A binder to the phosphopantetheine-binding protein from Actinomycetes faces a surface of mixed chemistry. At the site considered here, helices expose methionine, isoleucine and leucine side chains among aspartates and arginines, so any partner must cover nonpolar groups while accommodating charges of both signs. The binder is a 114-residue nanobody. All structures and effects come from comparing computed models, and none is measured.

Target sequence: MRDSSPADTRSHVRNEVAELLGIAAVEIDDDDDLLDHGLDSIRLMMLADRWRADGGPDAMALMADRRISAWADLLR

Starting nanobody sequence: QVQLQESGGGLVQAGGSLRLSCAASGSISSLSYMGWYRQAPGKQREFVAISDITGSFEAGSVKGRFTISRDNAKNTVYLQMNSLEPEDTAVYYCNVKDGPRDYWGQGTQVTVSA

Predicted complex (target, then binder):
Amino acid sequence: MRDSSPADTRSHVRNEVAELLGIAAVEIDDDDDLLDHGLDSIRLMMLADRWRADGGPDAMALMADRRISAWADLLR
Amino acid sequence: QVQLQESGGGLVQAGGSLRLSCAASGSISSLSYMGWYRQAPGKQREFVAISDITGSFEAGSVKGRFTISRDNAKNTVYLQMNSLEPEDTAVYYCNVKDGPRDYWGQGTQVTVSA
Repeated sequence: MRDSSPADTRSHVRNEVAELLGIAAVEIDDDDDLLDHGLDSIRLMMLADRWRADGGPDAMALMADRRISAWADLLR
Repeated sequence: QVQLQESGGGLVQAGGSLRLSCAASGSISSLSYMGWYRQAPGKQREFVAISDITGSFEAGSVKGRFTISRDNAKNTVYLQMNSLEPEDTAVYYCNVKDGPRDYWGQGTQVTVSA
């Protein structure tokens, strides 16, 4: 499992979100509400499930603050 | 206010099946998400499955064994649990997300004996 620097974690989160949404990573600002980019609850749960396999945070924590920056902090 | 009532839990032998139900009382929108989480003793609550009007997703740990389904006319979500294992023993919680609102049931115990 990857232990990452803050910059690596943020980049990883951004890339996984962009891939799931089918958009370029540069289209998403770190502080955007990902719901505004179309990240619905089912896709959020897919990401949460993927990250839980690697010791990631509970899905409720991800739902509480749907920003790349917030999620990167939780995954660190 | 929405209240959730889970049912269908119980004691079952390994390899067996159970079907959980969760009925929502009160008003929820057709865009709501309904799902299941579980918590085993001494462990953190774990996502199990989620559904909306368009689709569903089951956690990798239960994929192929558990299936979520939803009856929108009754505001009821189901969890069909097949091939149960002792590791599935937990309190199962129903959850509804309706816009900014997040509702939880009181839980139903599922116990799987070896």

Residues are numbered sequentially along each chain, not by an antibody scheme. Each mutant is made from, and compared with, the best design so far. At first this is the starting nanobody, which cannot be placed reliably on the target.

The first mutant carries G55R in CDR2, replacing a glycine whose contacts are unknown. Should G55R be made, recognition of the target is predicted to improve. The nanobody now adopts a defined position, with its Arg55 forming a salt bridge to target Asp40 and resting against Ile42. These contacts probably outweigh any repulsion from the target's nearby Arg43. The mutation is carried forward.

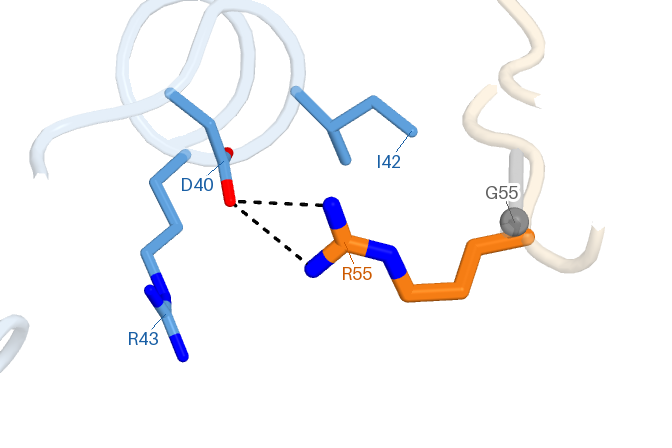
G55R is shown with target Asp40, Ile42 and Arg43, with the old residue in gray, the new one in orange and target residues in blue. Each close-up shows one of several predicted models, with close polar atoms joined by dashes; the text goes by what most predictions agree on, which may be fewer bonds.

S56T adds a methyl group to a CDR2 serine that only grazes target Ile42. The S56T variant shows essentially unchanged predicted binding. Thr56 makes no persistent contact, while binder Tyr33 gains a hydrogen bond to the backbone of target Ser41 and binder Asp52 loses its contact with Ile42. These small changes may cancel, and the mutation is set aside.

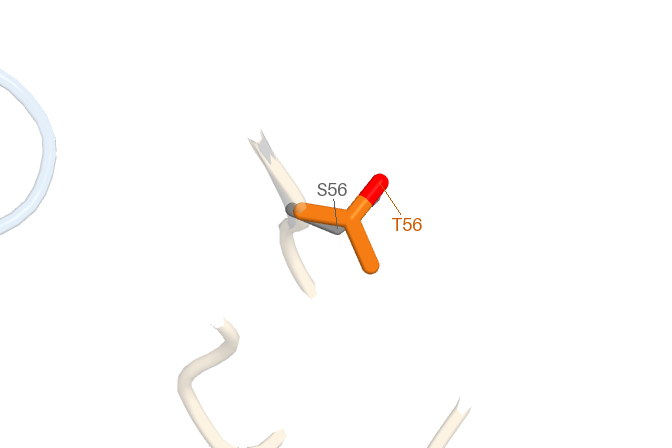
S56T is shown with no target residue near enough to be drawn.

The next mutant combines Y33K in CDR1 with R55K and F57Y in CDR2. Tyr33 lies against target Ser41 and Ile42, Arg55 pairs with target Asp40, and Phe57 covers target Met45, Met46 and Asp49. By prediction, these mutations may render the nanobody far less potent at binding. It no longer has a reliable position, and the loss cannot be assigned to any one change.

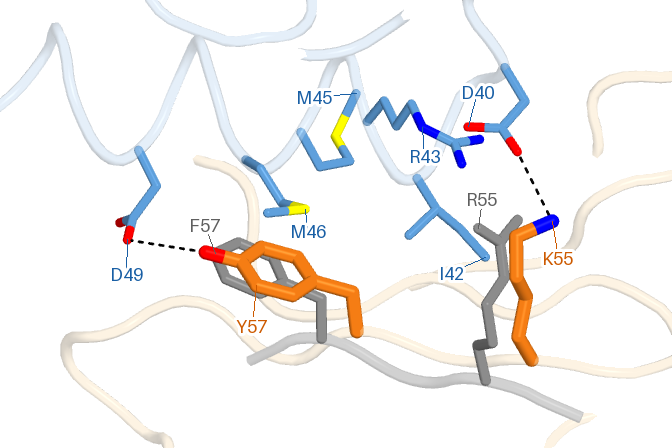
F57Y and R55K are shown with target Asp40, Ile42, Arg43, Met45, Met46 and Asp49.

I50F puts an aromatic ring in place of a CDR2 isoleucine that nestles against target Ser41, Ile42 and Met45. Predicted affinity after I50F stands far below that of the best design so far. No well-defined complex remains, suggesting that the phenyl ring is too large for the space against this helix.

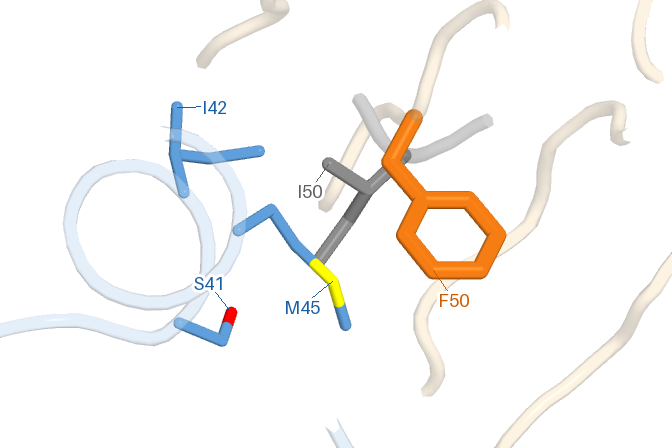
I50F is shown with target Ser41, Ile42 and Met45.

D52S and R55G in CDR2 are joined by R101D in CDR3. Asp52 and Arg55 both touch target Ile42, Arg55 also pairs with target Asp40, and Arg101 has no lasting contact. With these mutations, the modeled complex seems more loosely bound, and its geometry becomes uncertain. Removal of Arg55 is a plausible cause, since it undoes the earlier gain, although the other changes may contribute.

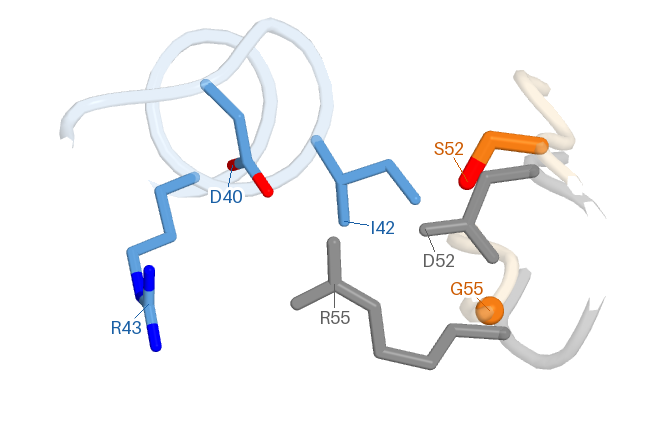
R55G and D52S are shown with target Asp40, Ile42 and Arg43.

R55H, F57I and A59K all fall in CDR2. They replace the arginine paired with target Asp40, the phenylalanine over target Met45 and Met46, and an alanine that brushes target Asp49. The modeled complex suggests that this set greatly loosens binding. No new contacts can be trusted, but giving up both the salt bridge and the aromatic surface may be responsible.

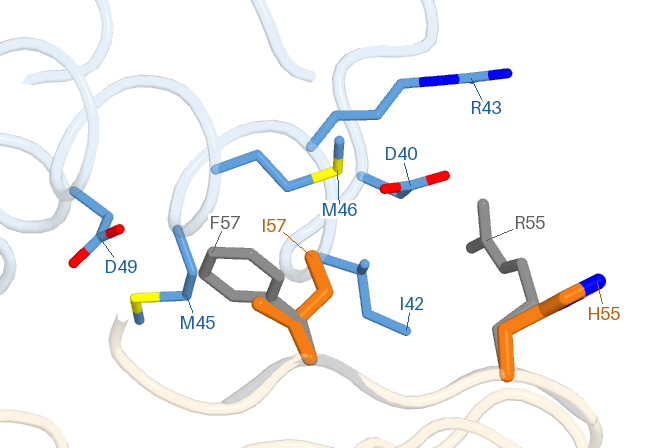
F57I and R55H are superimposed on the earlier design's pose, with target Asp40, Ile42, Arg43, Met45, Met46 and Asp49.

Y33S, I50H and P100R alter one residue in each CDR. Tyr33 and Ile50 share contacts with target Ser41 and Ile42, Ile50 also meets target Met45, and Pro100 has no steady partner. Should these mutations be made, recognition of the target is expected to improve. Ser33 only skims its former partners and His50 keeps the Met45 contact, while Arg100 forms salt bridges with target Asp33 and Asp36 and lies along Leu35, close to the like-charged Arg66. Elsewhere, binder Phe47 gains a backbone hydrogen bond with target Asp58, binder Lys97 reaches target Ser41, and binder Asp52 comes near the like charge of target Asp40. Engaging a second acidic patch is the likeliest benefit, although no mutant isolates it. All three mutations are carried forward.

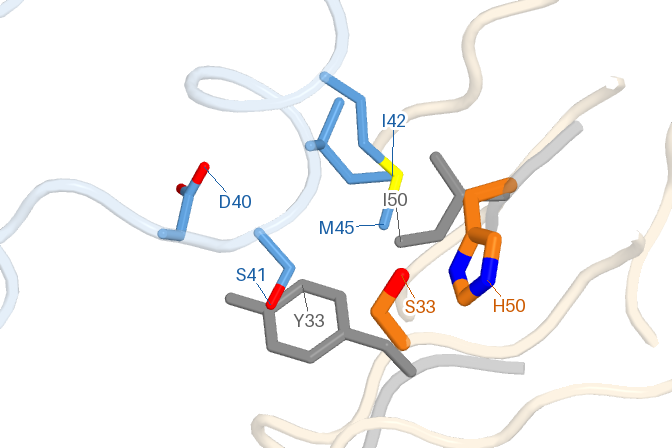
I50H and Y33S are shown with target Asp40, Ser41, Ile42 and Met45.

L31D and S33F in CDR1 accompany R100P. Leu31 has no regular contact, Ser33 skims target Ser41 and Ile42, and Arg100 bridges target Asp33 and Asp36. This variant shows sharply reduced predicted binding and has no dependable placement. The result fits a role for the Arg100 salt bridges, without excluding harm from the CDR1 changes.

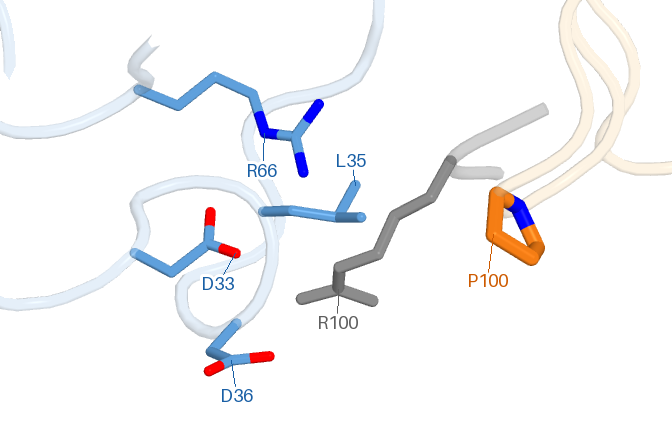
R100P is superimposed on the earlier design's pose, with target Asp33, Leu35, Asp36 and Arg66.

H50I, R55G and R100P restore three starting residues. In the best design so far, His50 touches target Met45, Arg55 leans on target Ile42, and Arg100 pairs with target Asp33 and Asp36. The reversions may render the nanobody less potent, according to the prediction. The nanobody shifts, and Ile50 again meets target Ser41, Ile42 and Met45, but Gly55 and Pro100 contribute little contact. Binder Tyr37, Phe47 and Lys97 lose their respective contacts with target Met60, Asp58 and Ser41. The isoleucine apparently cannot compensate for the missing arginines.

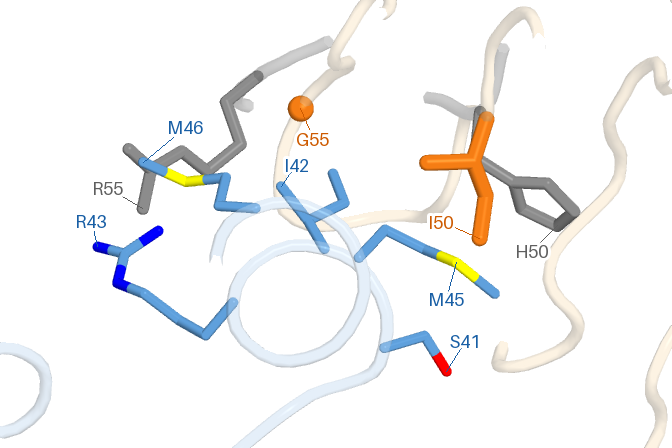
H50I and R55G are shown with target Ser41, Ile42, Arg43, Met45 and Met46.

H50W, F57W and G99W introduce tryptophans at two CDR2 positions that touch target Met45 and at a CDR3 glycine that grazes target Leu35. Computed affinity after these mutations stands far below that of the best design so far. The complex has no settled arrangement, perhaps because the indole rings crowd the interface or because CDR3 needs the flexibility of glycine.

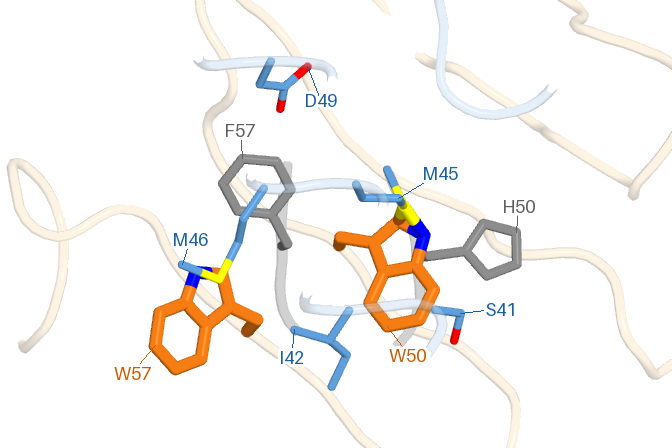
F57W and H50W are shown with target Ser41, Ile42, Met45, Met46 and Asp49.

D52N, F57Y and G99D come next. Asp52 touches target Ile42 near Asp40, Phe57 covers target Met45, Met46 and Asp49, and Gly99 lies at the edge of target Leu35. With these mutations, the modeled complex seems much more loosely bound, and its contacts cannot be assigned. Both mutants containing Tyr57 fare badly, hinting that a hydroxyl is unwelcome there, but neither tests it alone.

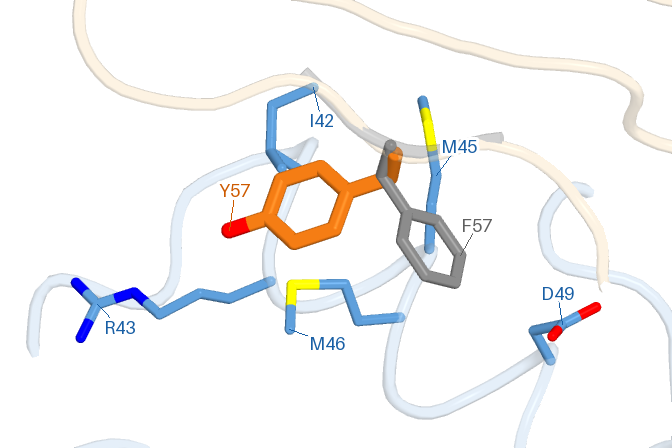
F57Y is superimposed on the earlier design's pose, with target Ile42, Arg43, Met45, Met46 and Asp49.

L31G, S56T and K97V span the three CDRs. Leu31 and Ser56 have no stable contacts, whereas Lys97 in CDR3 lies against target Ser41, Met45 and Met63. The modeled complex suggests that this combination greatly tightens binding. Val97 keeps only the Met63 contact, Gly31 and Thr56 remain without partners, and framework Phe47 now rests on target Ala59. A compact nonpolar residue may avoid the cost of burying a lysine charge among methionines. S56T was neutral earlier, but an indirect effect of the other two mutations remains possible. All three are carried forward.

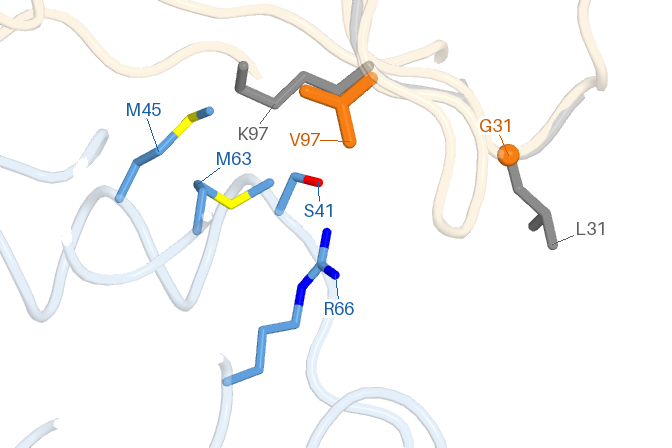
K97V and L31G are shown with target Ser41, Met45, Met63 and Arg66.

S51T and A59G in CDR2 are combined with R100L. Ser51 and Ala59 lightly touch target Ile42 and Asp49, respectively, and Arg100 engages target Asp33, Leu35 and Asp36. The variant shows greatly reduced predicted binding, with no clear orientation on the target. Leucine could suit Leu35 but cannot pair with the aspartates, which may account for the loss.

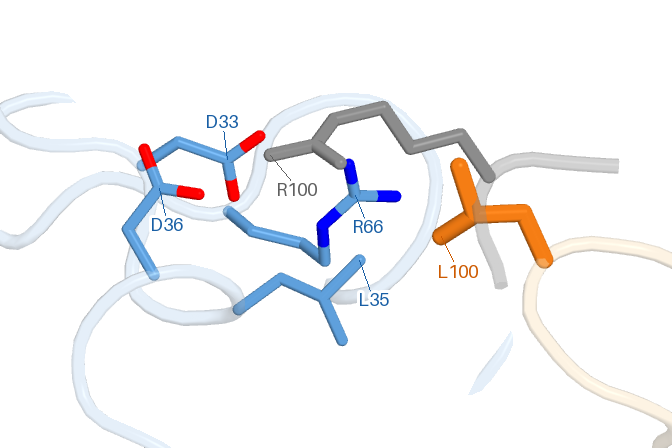
R100L is shown with target Asp33, Leu35, Asp36 and Arg66.

R55N, F57S and R100N substitute small polar residues for the two arginines paired with target aspartates and the phenylalanine over target Met45 and Met46. These mutations are predicted to render the nanobody far less potent. No credible complex emerges, probably because short neutral side chains replace neither the charges nor the nonpolar surface.

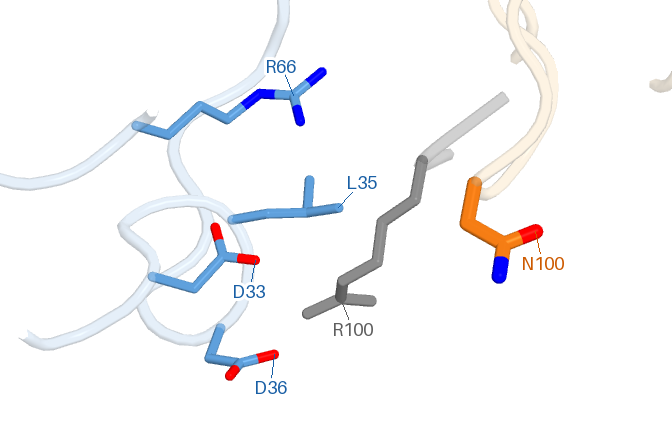
R100N is superimposed on the earlier design's pose, with target Asp33, Leu35, Asp36 and Arg66.

S33E, S51F and D52S change binder residues around target Ile42, which the two serines graze and Asp52 contacts more fully. Expected affinity after these mutations stands far below that of the best design so far. The nanobody's position is unresolved, so contacts offer no explanation, although added charge and bulk near Ile42 could be at fault.

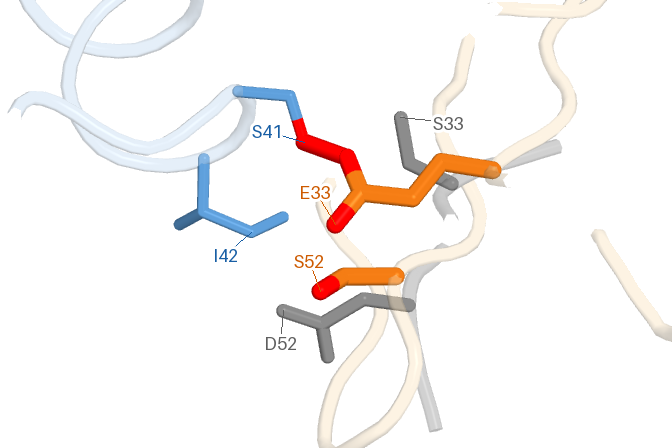
D52S and S33E are shown with target Ser41 and Ile42.

H50I, R55G and V97I replace residues that contact target Met45, Asp40 and Met63, respectively. With these mutations, the computed complex seems far more loosely bound. Ile50 still meets target Met45, Ile97 reaches target Met60 as well as Met63, and binder Thr54 and Phe57 gain contacts with target Asp40 and Ile42, respectively. However, the Arg55 salt bridge disappears, as do the links from framework Arg45, Glu46 and Phe47 to target Met60, Arg52 and Asp58. The new contacts appear to be a poor exchange for those lost.

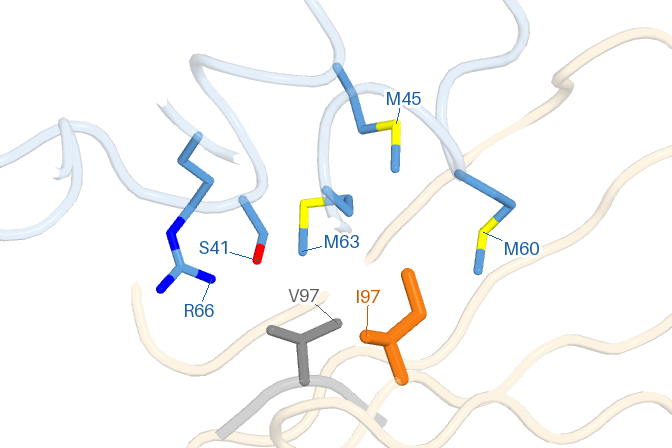
V97I is shown with target Ser41, Met45, Met60, Met63 and Arg66.

S33R, A59L and V97T affect a serine bordering target Ser41 and Ile42, an alanine bordering target Asp49, and the valine against target Met63. The modeled complex suggests that they greatly loosen binding, leaving no trustworthy placement. Threonine brings a hydroxyl to a nonpolar contact, and the two larger side chains may not fit, but these effects cannot be separated.

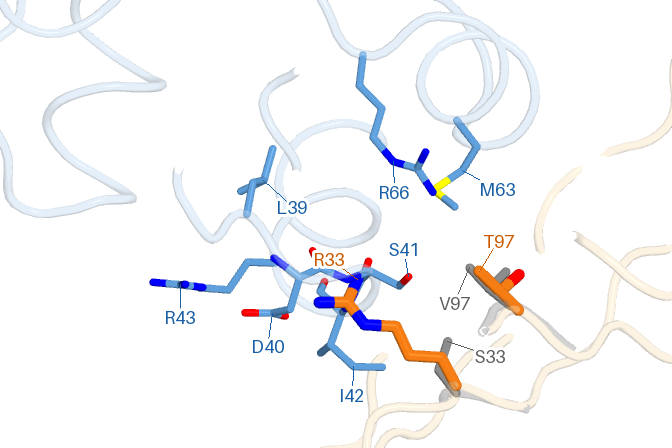
V97T and S33R are superimposed on the earlier design's pose, with target residues including Asp40, Ser41, Ile42, Arg43 and Met63.

S33N, R55V and V97F replace the serine beside target Ser41, the arginine paired with target Asp40, and the valine on target Met63. Should they be made, recognition of the target is predicted to deteriorate severely. The complex is again ill-defined, plausibly through loss of the salt bridge together with excess bulk at binder position 97.

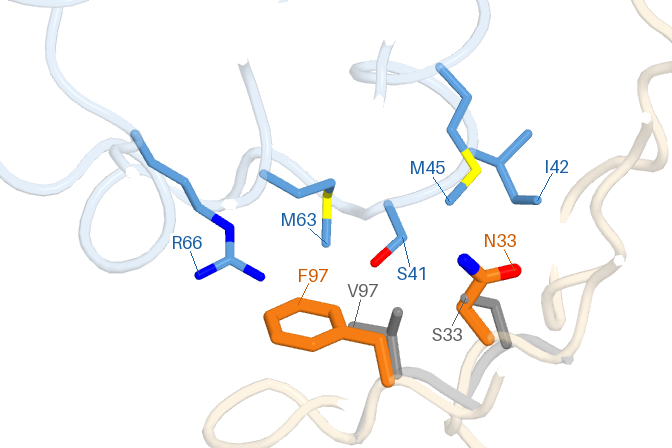
V97F and S33N are shown with target Ser41, Ile42, Met45, Met63 and Arg66.

The best design overall carries L31G, Y33S, I50H, G55R, S56T, K97V and P100R. It is predicted to bind far better than the starting nanobody, through a confidently modeled interface.

Final nanobody sequence: QVQLQESGGGLVQAGGSLRLSCAASGSISSGSSMGWYRQAPGKQREFVAHSDITRTFEAGSVKGRFTISRDNAKNTVYLQMNSLEPEDTAVYYCNVVDGRRDYWGQGTQVTVSA

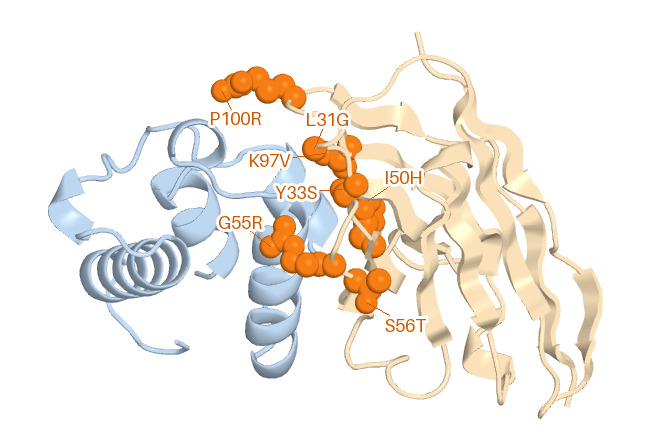
The whole final complex is shown with the target in pale blue, the binder in pale orange and the side chains that differ from the start as orange spheres.

The predictions favor a binder that covers this target's methionines and reaches its aspartates with arginines. Binder Arg55 pairs with target Asp40 while lying against Ile42, and binder Arg100 pairs with target Asp33 and Asp36 while lying against Leu35. Arginine suits both places because it offers a long, partly nonpolar arm with a positive tip. Only the benefit of Arg55 is shown by a single mutation.

Over the methionines, the favored binder residues are Phe57 on target Met45 and Met46, a medium-sized residue such as His50 on target Met45, and a small nonpolar Val97 on target Met63. The framework also carries part of the interface: its Tyr37, Arg45 and Trp104 surround target Met60, its Glu46 pairs with target Arg52, and its Phe47 covers target Met45 and Ala59. Backbone hydrogen bonds link binder Phe47, Gly60 and Gly99 to target Asp58, Asp49 and Arg66, respectively.

The predictions disfavor a large aromatic residue at binder position 50. On the weaker evidence of combined mutations, they also argue against removing either arginine, replacing Phe57, making position 97 polar or bulky, or enlarging the small residues now at positions 33, 51, 59 and 99.